User: An exposed-looking tryptophan sits near the start of my target, a bacterial protein of the deazaflavin-dependent nitroreductase family. How does my 66-residue minibinder meet it?

Target: MDLKRWFYRDGRPNRVARVLDRATAGLYARGVAPNYLVTLRVRGRRTGKPVAVPLVMTVIDGERYLVSMLGEGSNWVRNVRAAAGEVTIRHGRDERVLLEEVVPRQRAPVLKEYLRRAPNARAHLPVAEDAPLVEFERVASRFPVFRVVSRAQP

Starting binder: MEELLDELVDIAEEAESPAAALFARSQLRNFREFVEDGEGSEEEAEEYLRDGLEDARQFKALFDGQ

The predicted pose of the binder on its target:
Amino acid sequence: MDLKRWFYRDGRPNRVARVLDRATAGLYARGVAPNYLVTLRVRGRRTGKPVAVPLVMTVIDGERYLVSMLGEGSNWVRNVRAAAGEVTIRHGRDERVLLEEVVPRQRAPVLKEYLRRAPNARAHLPVAEDAPLVEFERVASRFPVFRVVSRAQP
Amino acid sequence: MEELLDELVDIAEEAESPAAALFARSQLRNFREFVEDGEGSEEEAEEYLRDGLEDARQFKALFDGQ
Repeated sequence: MDLKRWFYRDGRPNRVARVLDRATAGLYARGVAPNYLVTLRVRGRRTGKPVAVPLVMTVIDGERYLVSMLGEGSNWVRNVRAAAGEVTIRHGRDERVLLEEVVPRQRAPVLKEYLRRAPNARAHLPVAEDAPLVEFERVASRFPVFRVVSRAQP
Repeated sequence: MEELLDELVDIAEEAESPAAALFARSQLRNFREFVEDGEGSEEEAEEYLRDGLEDARQFKALFDGQ
């Protein structure tokens, strides 16, 4: 079957276009500040083609981090691992970076700051925003965290 | 494959949470770009949709009942 012919048949492309053309500014205002929302682009592990994912960037002492809200089973995490951490991050401009996975015992401060920046994620993380750090440590292994490293840096 | 696409569009239209809606839209855009590239097989397209839909379902389940 020809995929383009299948996709552009009937009302299918119009419905998809209407959804994709909706304004997103109101969505950002309700859940996360625009300056913390980035687009991750990573090679799909099966197709080799780019996959784009909107993620909340967490910054602590100048270090940038990305958190998987879906945990270990998320497909974007699987793609990142298959790509050995090689991704592009877009926030105004494209930046080629390396994502280094943070070991579980070091994730808690990132998870706590993540929740502060993305309050709509509270139900996703089973820990209150104001909980002590030890509570974040208890669940840290369930939520992959990646540190963003510039590929030009040694 | 039509059922998978229909469900993903439904999630993108109907998700109450900004996080779920933004995610589902991203997956629809990924799929449209895959189709427009023209090099993929039907089997690859269905798998691409299924991966995106699985994640979108989870976002919706986590955020829309809040």

Advisor: That is the target's Trp6, and binder Met1, Leu5 and Phe31 gather around it, while the binder's three helices extend across the neighbouring surface. Every structure and binding outcome here is computed, not measured. Each mutant is compared with the parent sequence, the best design up to that point.

User: What's the binding verdict on L22A with S26A?

Advisor: Unfavorable: weaker predicted binding. In binder helix 2, Leu22 rests against target Leu27 and Ser26 against target Pro54. With two alanines, the mutant has no reliable placement. Trimming these side chains may remove useful packing, though their effects can't be separated.

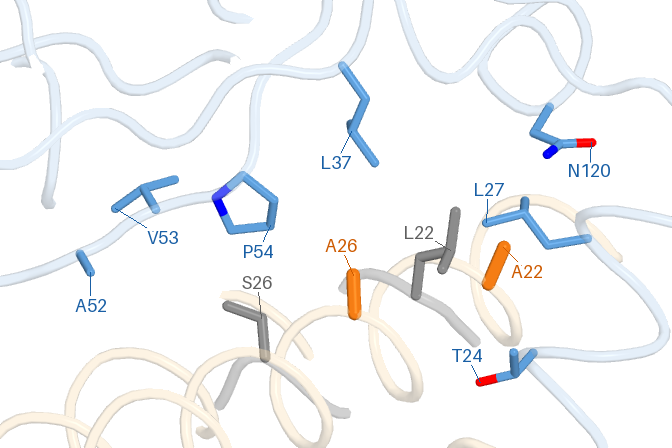
L22A and S26A, with old side chains gray, new ones orange and target residues, including Leu27 and Pro54, blue. In every panel, a dashed line is a polar contact in that particular model; a bond that most other predictions lack is treated as absent in the text.

User: Any binding penalty from E39A and D51S?

Advisor: Yes, a penalty is predicted. The binder's loop residue Glu39 has no lasting target contact, whereas Asp51 in helix 3 lies against target Asn75. That makes D51S the likelier cause, but the mutant's pose is too uncertain to tell.

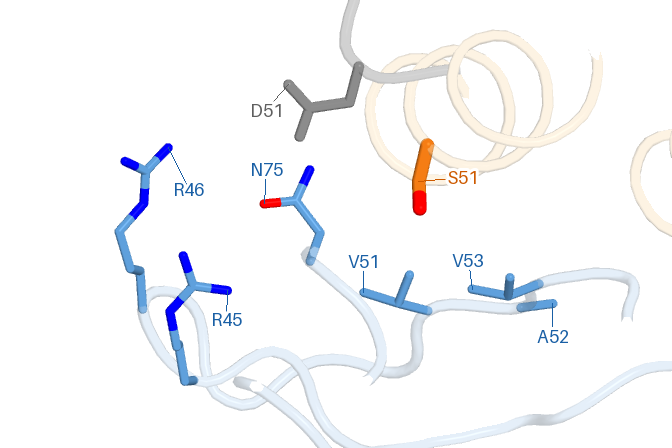
D51S near target Arg45, Arg46 and Asn75.

User: Does L62T render the binder less effective?

Advisor: No, it is expected to bind about equally well, and the parent sequence stays. Leu62 in helix 3 only grazes target Met69, Leu70 and His124, and threonine holds no steady contact, so there seems little to lose.

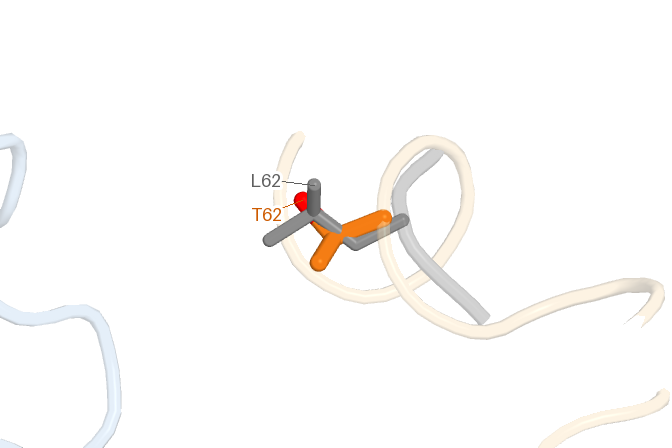
L62T, with the old binder laid onto the new pose and no target residue close enough to draw.

User: Do L5Q and D37N undermine what the parent sequence does well?

Advisor: Yes, they undermine predicted binding, and no dependable pose emerges. Leu5 in helix 1 sits against target Trp6 and Arg12, while binder Asp37 has no consistent partner. Polar glutamine plausibly suits the tryptophan ring less than leucine does, although that substitution isn't tested alone.

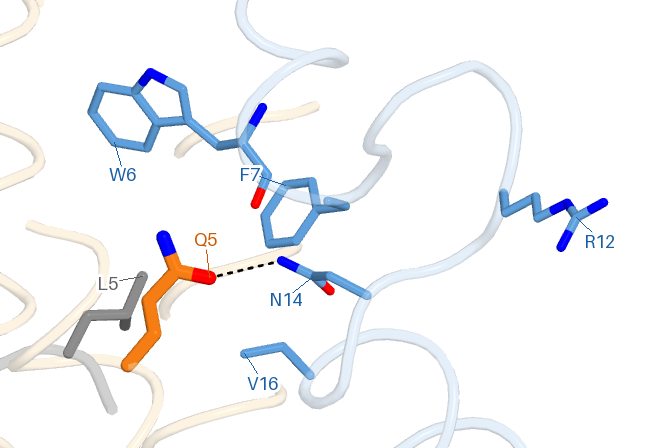
L5Q beside target Trp6, Arg12 and Val16.

User: Following L22W and N30M, how does the binder compare with the parent sequence?

Advisor: It is modelled to bind worse, without a settled position. Binder Leu22 normally meets target Leu27, and Asn30, also in helix 2, just brushes target Ala52. Tryptophan may be too bulky, or methionine may remove a useful polar group.

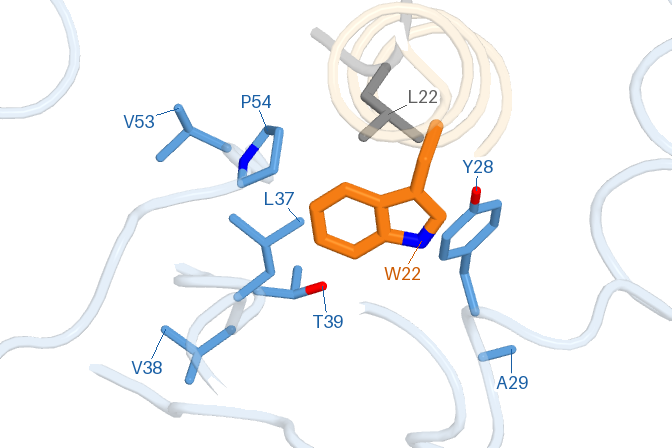
L22W among target Tyr28, Leu37 and Pro54.

User: What's the verdict on N30L with E54Q?

Advisor: Unfavorable: binding is computed to weaken. Binder Asn30 and Glu54 only skim target Ala52 and Asn75, respectively, and the mutant can't be placed with confidence. Such faint contacts don't explain the loss.

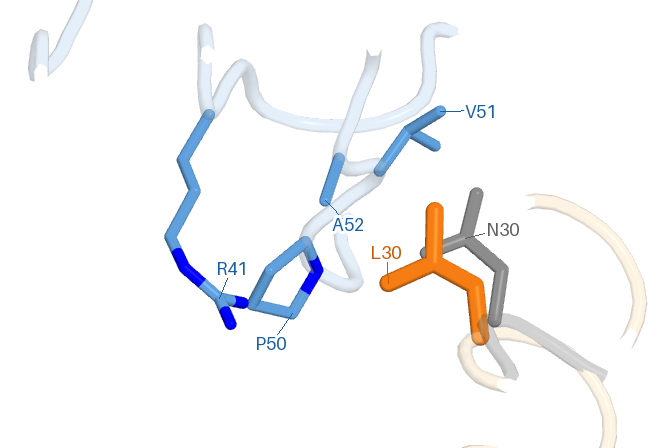
N30L laid onto the earlier design's pose, near target Arg41, Val51 and Ala52.

User: Is there a penalty for E13K and E47S?

Advisor: None is predicted, and no bonus either. Lys13 in helix 1 keeps the glutamate's contact with target Val19 and adds a backbone hydrogen bond to target Arg22. Ser47 in helix 3 hydrogen-bonds to target Arg46, which Glu47 hardly reaches. Extra contacts need not mean a better design, and neither substitution is kept.

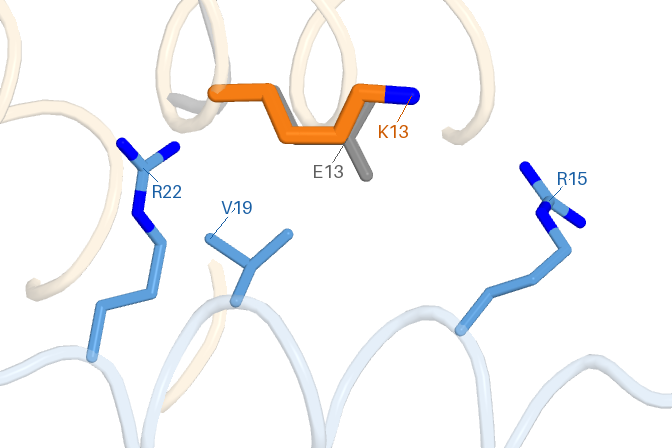
E13K with target Arg15, Val19 and Arg22.

User: Does F34Y make the binder less effective?

Advisor: No, predicted binding is about the same, so Phe34 stays. Tyrosine at this helix 2 position leans on target Lys49, where phenylalanine has no steady partner. Elsewhere, salt bridges form in helix 1 while binder Phe31 leaves target Trp6, so gains and losses may cancel.

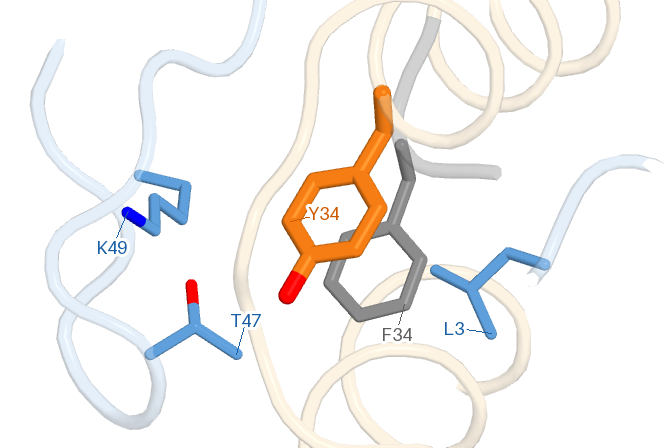
F34Y near target Leu3, Thr47 and Lys49.

User: Do P18I and Y48E undermine the parent sequence?

Advisor: No, they build on it, with better predicted binding, and this mutant becomes the parent sequence. Early in helix 2, Pro18 touches target Arg30, whereas Ile18 settles against target Thr24, Leu27 and Tyr28, a largely nonpolar patch that should suit it. In helix 3, Tyr48 contacts target Val51, while Glu48 meets target Thr47. Either substitution could supply the gain.

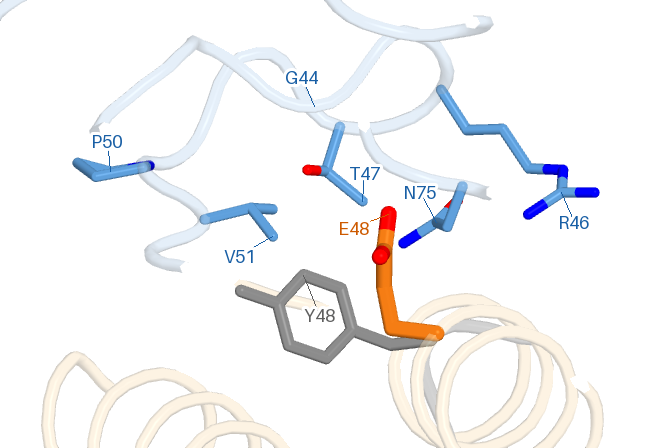
Y48E beside target Arg46, Thr47 and Val51.

User: After D6L and E48Y, how does the binder compare?

Advisor: It is predicted to bind far worse, with no trustworthy pose. Binder Asp6 now forms a salt bridge with target Arg15, which leucine cannot make, and the glutamate facing target Thr47 is removed too. The starting binder docks with Tyr48, so the reversion alone may not explain this.

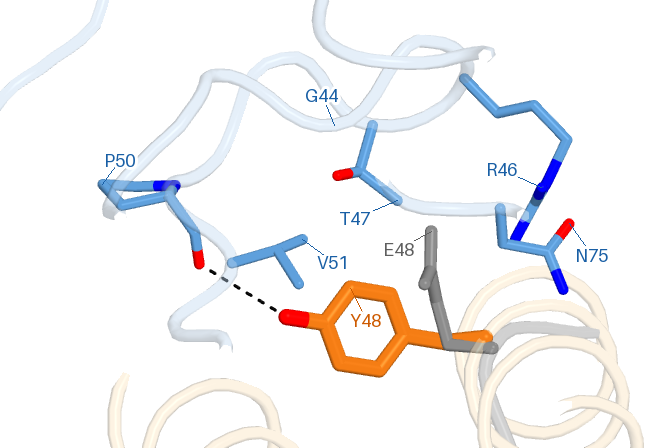
E48Y beside target Arg46, Thr47 and Val51.

User: What's the binding verdict on A19E?

Advisor: Favorable: stronger predicted binding, and it is carried forward. Ala19 in helix 2 touches target Tyr28. The longer glutamate reaches target Val32 and Asn120 and hydrogen-bonds to the latter. This lone substitution earns the credit, probably by tying helix 2 to another part of the target.

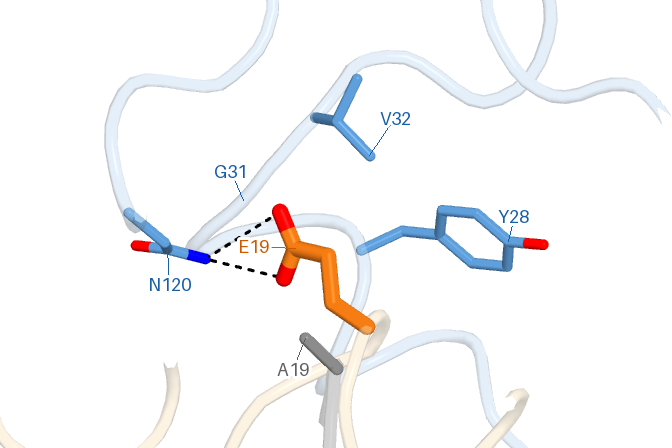
A19E with target Tyr28, Val32 and Asn120.

User: Any penalty from D6E with D55K?

Advisor: Yes, a large predicted one, and the docking becomes uncertain. D6E keeps the charge that pairs with target Arg15 but lengthens the side chain. Asp55 in helix 3 nestles against target Leu70 and Asn75, hydrogen-bonding to the latter's backbone. Lysine's side chain can't accept such a bond, making D55K the stronger suspect, though D6E may contribute.

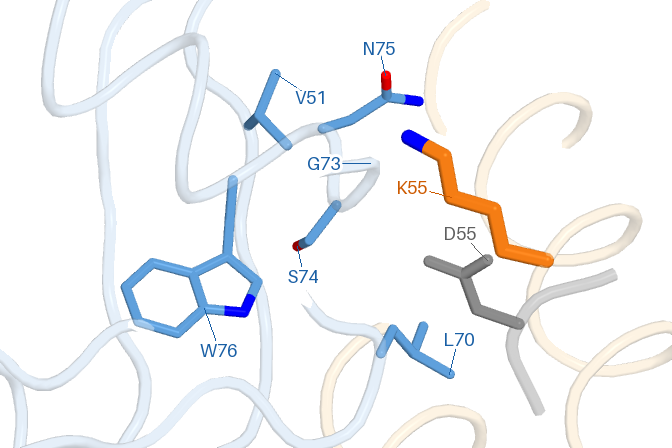
D55K near target Leu70, Asn75 and Trp76.

User: Do S17L and F63I leave the binder less effective?

Advisor: Yes, far less effective in the prediction. Phe63 in helix 3 lies against target Asn120 and Ala121, and isoleucine keeps no stable contact there. Binder loop position 17 only grazes the target with either residue. Losing the aromatic ring's reach is therefore the more plausible cause.

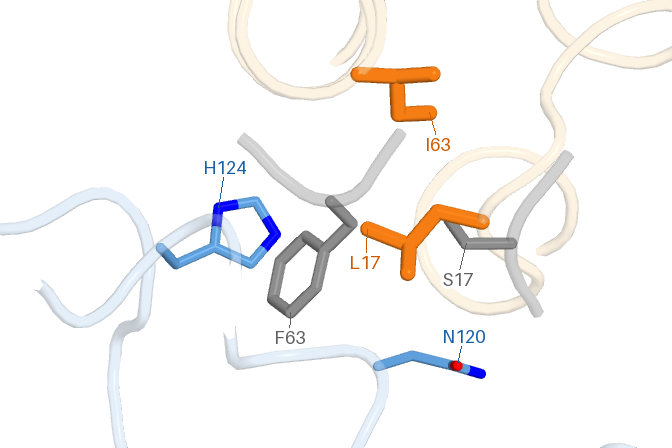
F63I and S17L, with the old binder laid onto the new pose, near target Asn120 and His124.

User: Do F31L and F34M undermine the parent sequence's strengths?

Advisor: Yes, predicted binding falls sharply. In the current parent sequence, Phe31 meets target Trp6 and Phe7, and Phe34 meets target Leu3, Thr47 and Lys49. Leucine retains only target Phe7, and methionine scarcely reaches target Thr47. These helix 2 rings appear to cover surface that their replacements together cannot.

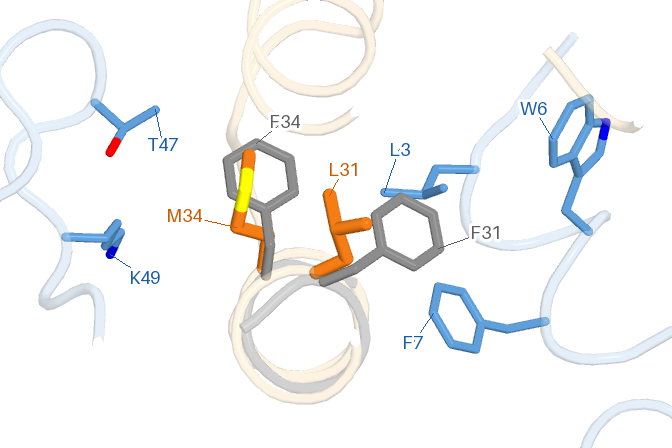
F31L and F34M with target Leu3, Trp6, Phe7, Thr47 and Lys49.

User: With E19K, how does binding compare?

Advisor: It is computed to be far worse. The hydrogen bond from binder Glu19 to target Asn120 disappears, as does its packing, and lysine merely brushes target Val56 and Ala118. Together with A19E, this suggests that the position rewards an acidic hydrogen-bond acceptor, and that length alone is not enough.

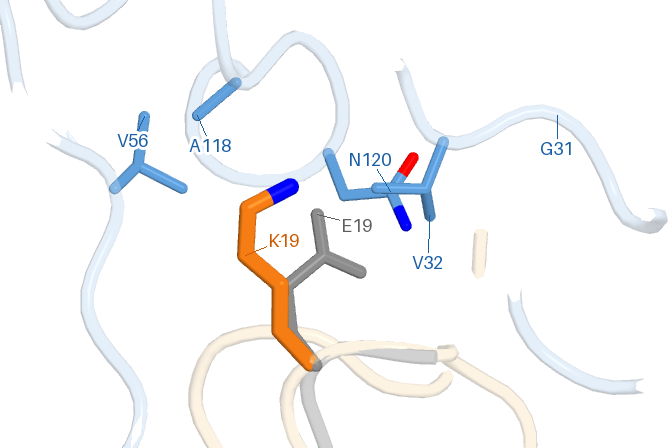
E19K near target Val32, Val56, Ala118 and Asn120.

User: What's the verdict on A21K with F59V?

Advisor: Favorable: binding is predicted to strengthen, and both join the parent sequence. Lys21 in helix 2 grazes target Leu27 as alanine does, and Val59 in helix 3 keeps phenylalanine's contact with target Leu70, so the local contacts don't explain it. The binder may reseat a little, since its Ile18, Asn30 and Arg32 gain packing with target Val32, Ala52 and Leu20, respectively, while some other contacts lapse.

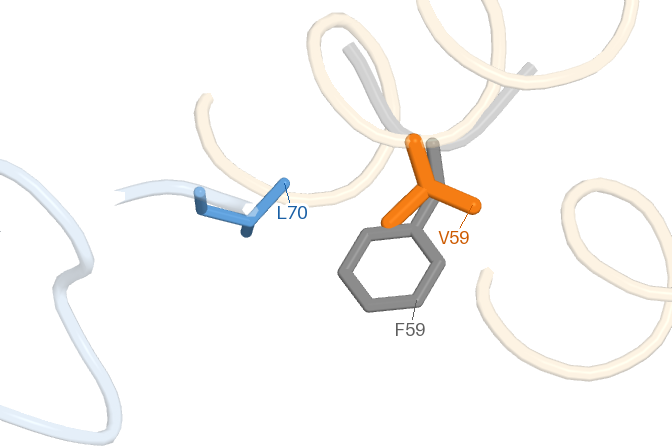
F59V beside target Leu70.

User: Any binding penalty from L22E and E42H?

Advisor: Yes, a heavy one is predicted. Binder Leu22 rests on target Leu27, while Glu22 shifts to target Tyr28. His42 in helix 3 contacts target Asp2, Leu3 and Trp6 and hydrogen-bonds to the backbone of target Met1, where Glu42 hardly engages. Placing a charge in the nonpolar patch may outweigh those additions, though histidine could also be at fault.

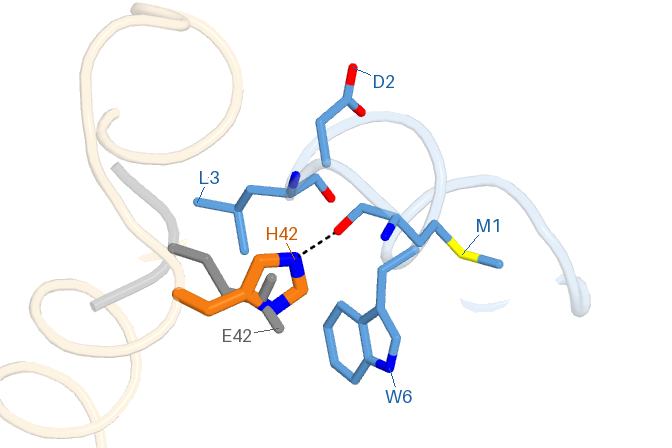
E42H with target Met1, Asp2, Leu3 and Trp6.

User: Which design comes out best overall?

Advisor: The one carrying P18I, A19E, A21K, Y48E and F59V. It is predicted to bind far better than the start, with a confidently modelled interface.

Final binder: MEELLDELVDIAEEAESIEAKLFARSQLRNFREFVEDGEGSEEEAEEELRDGLEDARQVKALFDGQ

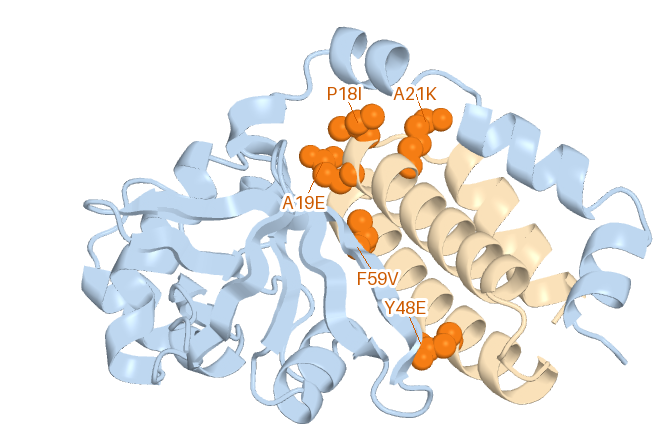
The final complex, with the target pale blue, the binder pale orange and side chains that differ from the start as orange spheres.

User: What does this target want from a binder?

Advisor: The predictions favor nonpolar packing across a broad face. Binder Leu5 and aromatic Phe31 cover target Trp6, binder Phe34 meets target Leu3, binder Ile18 and Leu22 share target Leu27, and binder Phe63 lies by target Ala121 and His124. At binder position 59, valine suffices alongside Lys21.

They also favor well-placed acidic side chains on the binder: Glu19 for target Asn120, Asp6 for target Arg15, Glu48 for target Thr47, and Asp51 and Asp55 around target Asn75. Glu19 has the clearest support, since most of the other evidence comes from paired substitutions.

The predictions disfavor lysine at binder position 19 and, less certainly, reversing the charge at 55, removing the rings at 31, 34 and 63, giving Asn30 a nonpolar replacement, or making Leu22 tiny, bulky or charged.